# Design review: a nanobody against the toxin RelE

The target is the addiction module toxin RelE from Actinomycetes. The site mixes helix and strand, with hydrophobic side chains lying among polar and charged ones. The chemical problem is to shield the greasy surface from water without leaving its polar neighbours buried and unpartnered.

Target sequence: MSWDVQFAPAAIRGLDRLPPRVVAAVVEFVTVTLPGNPYRMSKPLQGDLEGYYSARRGDYRVLFSLDEDRRVLLVGRIAHRADVYRPR

Starting nanobody (VHH): EVQLLESGGGLVQPGGSLRLSCAASGFTFRDRWMSWVRQAPGKGPEWVSGISAGRGNTYYADSVKGRFTISRDNSKNTLYLQMNSLRAEDTAVYYCARLNTDISTSPSGYRGQGTLVTVSS

Here is the predicted structure of the unmutated complex.
Amino acid sequence: MSWDVQFAPAAIRGLDRLPPRVVAAVVEFVTVTLPGNPYRMSKPLQGDLEGYYSARRGDYRVLFSLDEDRRVLLVGRIAHRADVYRPR
Amino acid sequence: EVQLLESGGGLVQPGGSLRLSCAASGFTFRDRWMSWVRQAPGKGPEWVSGISAGRGNTYYADSVKGRFTISRDNSKNTLYLQMNSLRAEDTAVYYCARLNTDISTSPSGYRGQGTLVTVSS
Repeated sequence: MSWDVQFAPAAIRGLDRLPPRVVAAVVEFVTVTLPGNPYRMSKPLQGDLEGYYSARRGDYRVLFSLDEDRRVLLVGRIAHRADVYRPR
Repeated sequence: EVQLLESGGGLVQPGGSLRLSCAASGFTFRDRWMSWVRQAPGKGPEWVSGISAGRGNTYYADSVKGRFTISRDNSKNTLYLQMNSLRAEDTAVYYCARLNTDISTSPSGYRGQGTLVTVSS
């Protein structure tokens, strides 16, 4: 059972800001590894980010949500761990 | 309506080369991250290569790095994948994909029908 991966505009901007060496690893993680077992590979967030999950790939974090009915994994942000949780 | 149409697949011997094309319409091509994804028989999809918006920075999965080259021609709304030094494990249906940024609608318009590449002696 697989998840359809979608990217919010902020996540695309996050990809464009990553160091070039990291981009391939993060995209492969987000599009192949994470959708294979999103609950196991992440932690639920609380507070203002309740309903979202955070997964890690090195020093980088992927914030995403899950739509069980549509089987969609929506990537909301991709950023360095120091930046990814900042309020918008 | 977003449309992506892949072409250029076929049967090729190991060590050979192919060039895939993807004609895009229905969106502002130069503004979008584009990628190639492949799916071998009986396996899940595998991300192959990506190119950012504009003139585009290029990115590759380790399995194809050094052998494949992604490019785009924004004046022709066309994405390309030059595949060299092909191996049997490259056999797959190759899909042109636009990273899906439209949260409210169906994802079906973000990937084409695919073009089959078979690498066999």

Residues are numbered sequentially along each chain, not by an antibody scheme. Nothing here has been measured: all structures and outcomes are a model's predictions. At each step, a script makes one or two swaps in the running best.

## The three binding loops

Step 1, N100H in the binder's CDR3, is inferior to the starting design by the score. An imidazole ring replaces a small amide, but neither design can be placed on RelE with confidence, so contacts offer no explanation.

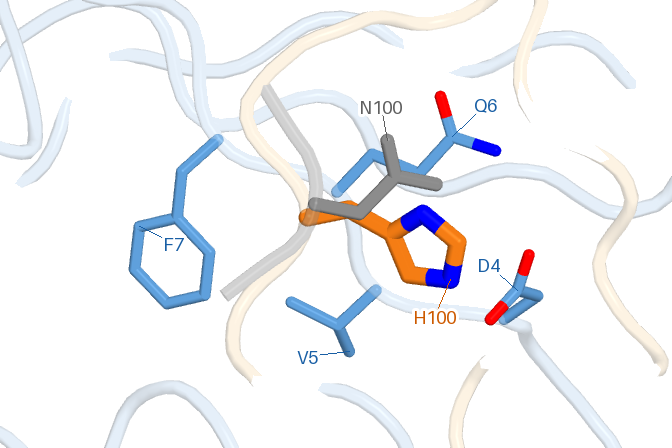
N100H with target Asp4, Val5, Gln6 and Phe7; close-ups show the old side chain in gray, the new one in orange and target residues in blue. Here and below, any dashes link polar atoms that lie close in one sampled model; some don't hold up in repeat predictions, and the text doesn't count them.

Step 2 pairs Y59F in CDR2 with I103V in CDR3, and the score rates the pair inferior. One swap removes a hydroxyl and the other a methyl group. The binding geometry remains uncertain, and their effects cannot be separated.

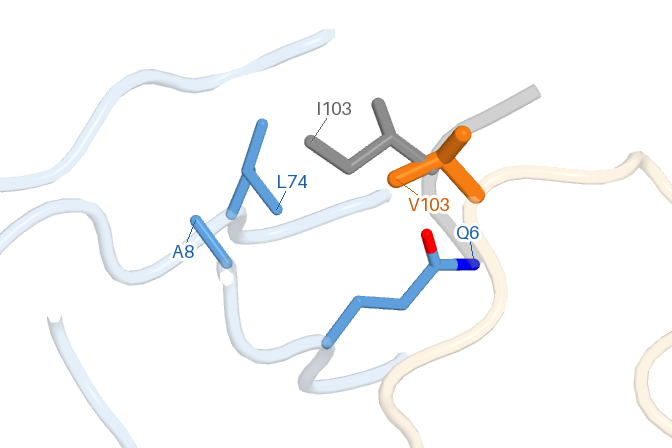
I103V with target Gln6, Ala8 and Leu74.

Y59N, in step 3, also scores as inferior to the start. A short polar amide replaces the aromatic ring, with no dependable complex to interpret.

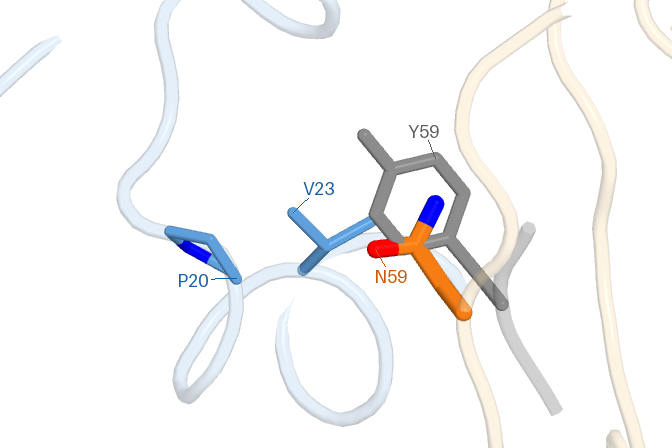
Y59N with target Pro20 and Val23.

Step 4 tries Y59M, with an inferior score. A flexible hydrophobic chain leaves the placement unresolved, just as the amide does.

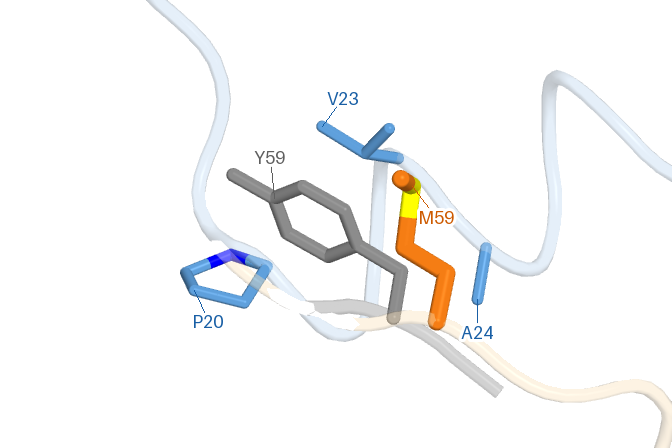
Y59M with target Pro20, Val23 and Ala24.

In step 5, the CDR1 swap W33L is inferior by the score. Leucine is smaller than tryptophan and its side chain cannot donate a hydrogen bond, but there are no reliable contacts to compare. The starting design remains the running best.

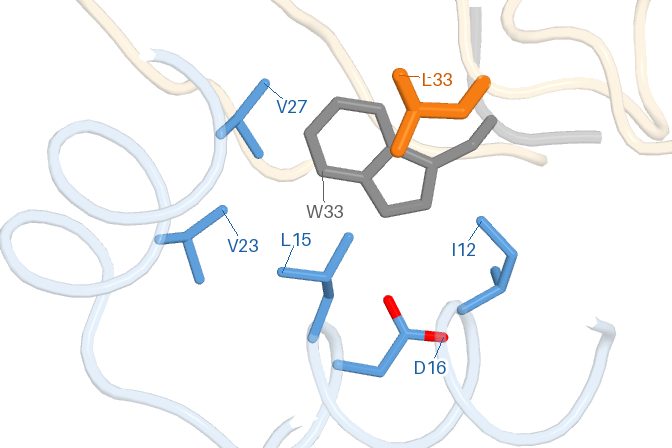
W33L with target Ile12, Leu15, Asp16, Val23 and Val27.

## CDR1 and the target's helices

Step 6 makes R32N, which is superior by the score and is carried forward. The nanobody now has a defined position on RelE, yet its Asn32 makes no consistent contact with the target. The benefit is presumably indirect: removing a long, charged side chain may change how CDR1 sits.

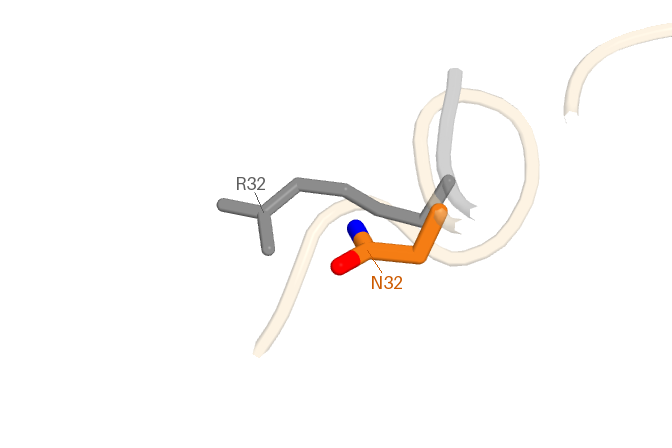
R32N, with no target residue near enough to be drawn.

W33I, in step 7, is far inferior to the new running best by the score. Binder Trp33 lies against Leu15, Val23 and Val27 of the target's helices and hydrogen-bonds to target Asp16. With isoleucine, the model can no longer place the nanobody. The indole probably suits this spot because it offers both a broad hydrophobic face and an NH donor, a combination that isoleucine and leucine lack.

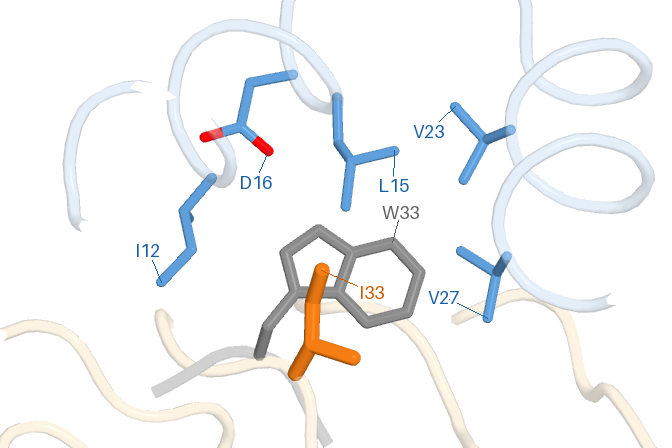
W33I with target Ile12, Leu15, Asp16, Val23 and Val27.

## CDR3 and the strand around target Phe7

Step 8 combines L99P and Y110F, and its score is far inferior. Beforehand, binder Leu99 rests on target Phe7 and Ile12, and binder Tyr110 on target Asp4; afterwards, no reliable complex emerges. Proline restricts the backbone and removes its NH, which could disturb the loop, but the lost tyrosine hydroxyl may also matter.

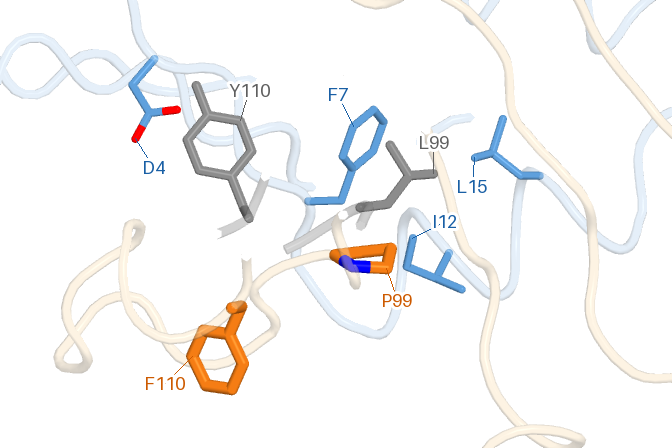
L99P and Y110F with target Asp4, Phe7, Ile12 and Leu15.

Step 9 brings T101A and P107T, a pair that is superior by the score, and both join the running best. Binder position 101 trades contact with target Ile12 for a backbone-to-backbone hydrogen bond with target Phe7. Where binder Pro107 leans on target Asp4, its replacement only grazes target Asp4 and Arg70.

The neighbouring binder residues shift too. Leu99 leaves target Ile12 and gains a backbone bond to Phe7, Asn100 does the reverse, and Ile103 loses contact with target Leu74. The loop now holds the target's main chain from positions 99 and 101, much as paired β-strands do.

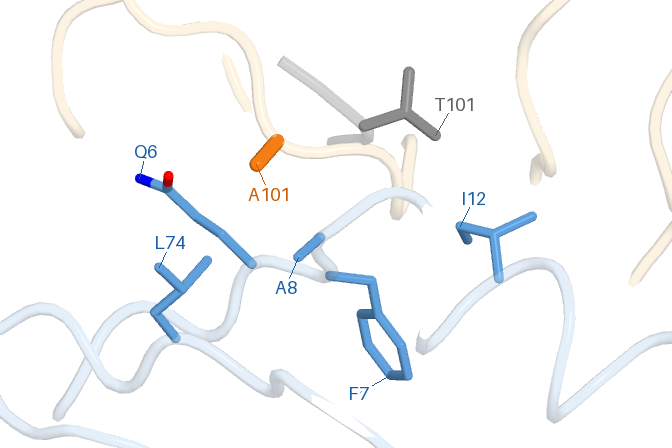
T101A with target Gln6, Phe7, Ala8, Ile12 and Leu74.

Step 10, the reversal A101T, is inferior by the score. Binder Thr101 and Leu99 return to target Ile12 and lose their backbone bonds to Phe7. Binder Ile103 regains target Leu74, while Trp33 loses its contact with target Ile12. Because binder Thr107 is unchanged, this step isolates a benefit of alanine, which stays. Threonine's β-branch may hinder a backbone pairing that is worth more than the recovered packing.

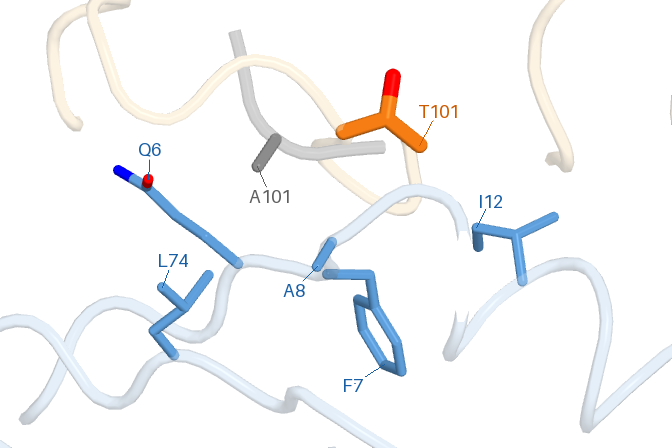
A101T with target Gln6, Phe7, Ala8, Ile12 and Leu74.

## CDR2 beside target Val23 and Asp16

With Y59L in step 11, the score is far inferior. Binder Tyr59 sits against target Val23, and with leucine the placement of the whole nanobody becomes uncertain. Hydrophobicity alone seems insufficient here, which also fits the methionine result.

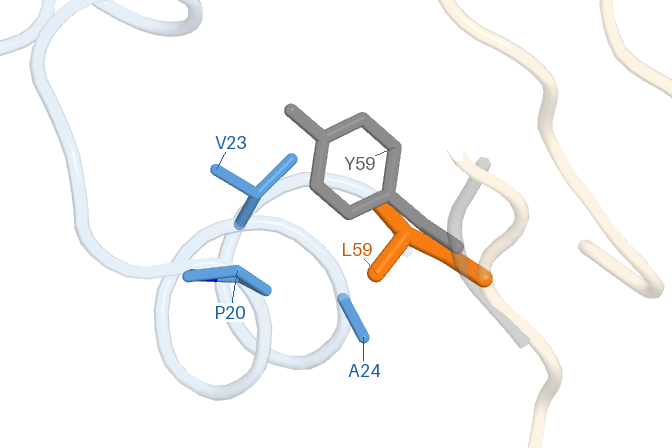
Y59L with target Pro20, Val23 and Ala24.

Step 12 introduces S52D and is inferior by the score. Binder Ser52 only brushes target Asp16, and aspartate puts a second negative charge beside it. Repulsion is the likely cost, and a new contact between framework Trp47 and target Glu28 does not make up the difference.

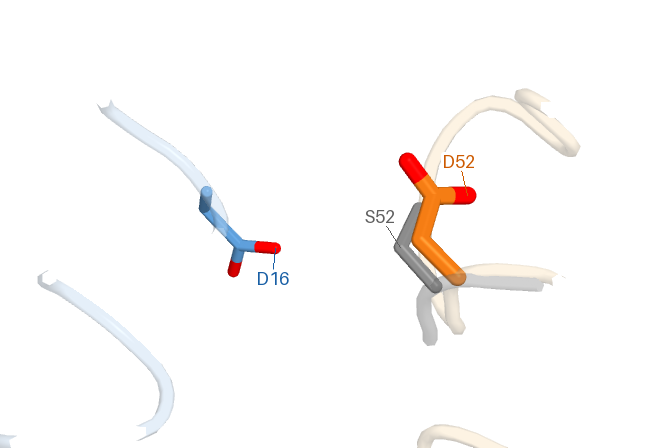
S52D with target Asp16.

## CDR3 and CDR2 across strand and helix

In step 13, Y110R is far superior by the score and enters the running best. Binder Tyr110 touches and hydrogen-bonds to target Gln6; arginine gives up that bond but lies along both Asp4 and Gln6. Elsewhere, binder Trp33 gains contact with target Val27, and Trp47 with target Glu28. A positive charge plausibly complements the acidic Asp4, although the modelled contact is packing rather than a salt bridge.

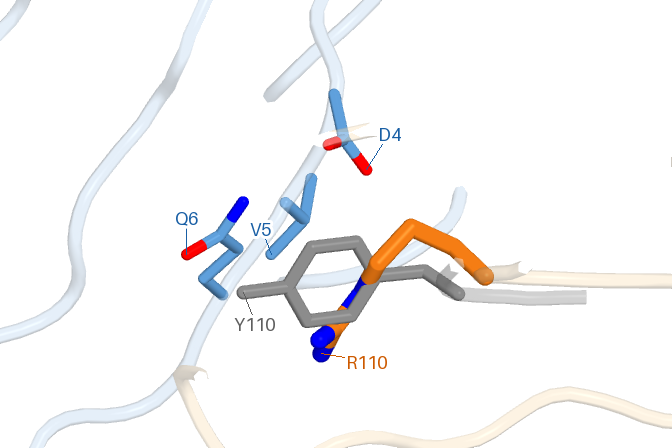
Y110R with target Asp4, Val5 and Gln6.

Step 14 joins L99I to T105L, and the score marks the result far inferior. Binder Ile99 touches target Phe7 and Ile12 but lacks leucine's backbone bond to Phe7, and binder Arg110 slips off target Gln6. Position 105 has no lasting target contact with either side chain. Suspicion therefore falls on β-branching at 99, though neither swap is tested alone.

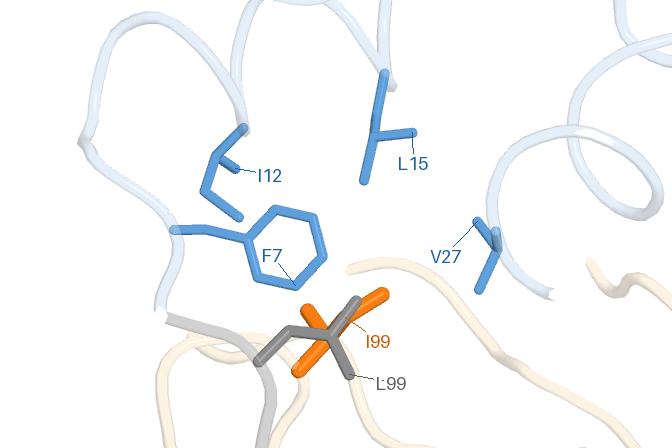
L99I with target Phe7, Ile12, Leu15 and Val27.

Y59A, in step 15, is far inferior by the score. A methyl group replaces the ring that meets target Val23, and the predicted complex loses definition. A small side chain appears to be no answer at this position either.

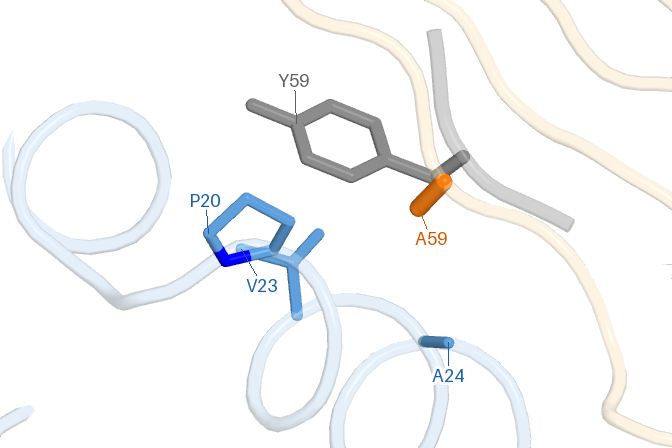
Y59A with target Pro20, Val23 and Ala24.

Step 16 makes R110L, for a far inferior score. Leucine loses arginine's contact with target Asp4 and only skims Gln6, while binder Trp33 comes away from target Val27. Since arginine outscores both tyrosine and leucine, its reach, its charge or both probably matter.

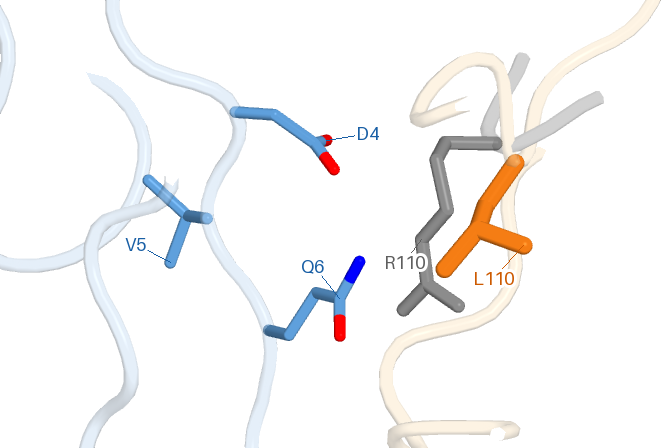
R110L with target Asp4, Val5 and Gln6.

Step 17 couples Y59T with T107I and is far inferior by the score. In the running best, binder Tyr59 meets target Val23, and Thr107 lightly touches target Asp4, Gln6, Arg70 and Val72. The variant has no trustworthy placement. Losing the tyrosine could account for this, given the other swaps at 59, but Ile107 may contribute.

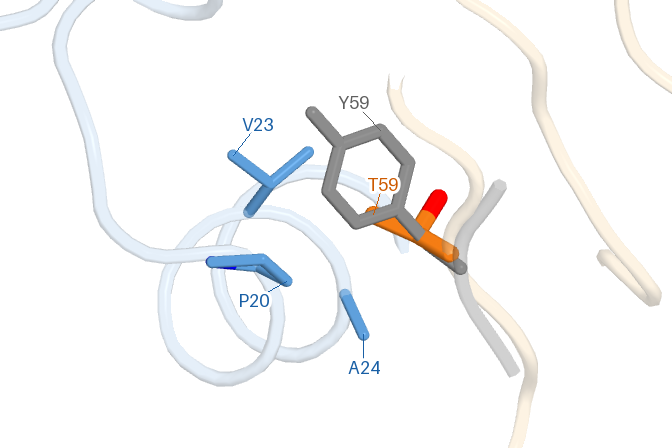
Y59T with target Pro20, Val23 and Ala24.

## The whole interface

The best design overall comes from step 13 and carries R32N, T101A, P107T and Y110R. It is far superior to the start by the score, and its interface is predicted with confidence.

Final sequence: EVQLLESGGGLVQPGGSLRLSCAASGFTFRDNWMSWVRQAPGKGPEWVSGISAGRGNTYYADSVKGRFTISRDNSKNTLYLQMNSLRAEDTAVYYCARLNADISTSTSGRRGQGTLVTVSS

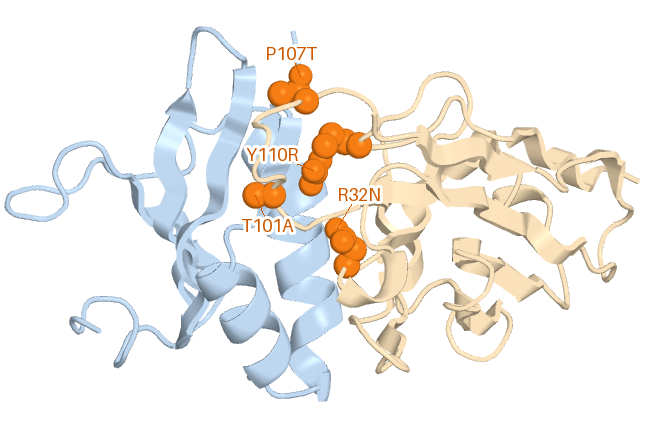
The final complex, with the target in pale blue, the binder in pale orange and the side chains that differ from the start as orange spheres.

On the target's helices, the predictions favor aromatic side chains. Binder Trp33 covers target Ile12, Leu15, Val23 and Val27 while hydrogen-bonding to Asp16, and binder Tyr59 adds cover on Val23. Framework Trp47, which no step varies, lies against target Ala24, Val27 and Glu28.

Along the strand, they favor backbone pairing with target Phe7, through leucine at binder position 99 and a small alanine at 101. Between these, Asn100 rests on target Ile12. Binder position 110 does best with a long, positive side chain reaching target Asp4 and Gln6. Asparagine is preferred to arginine at 32 despite having no stable contact, and the separate value of Thr107 is unknown.

For predicted binding, the changes to avoid are aliphatic replacements for Trp33, loss of Tyr59, a negative charge at 52, threonine at 101 and leucine at 110. Proline and isoleucine at 99 are also suspect, though that evidence comes only from paired swaps.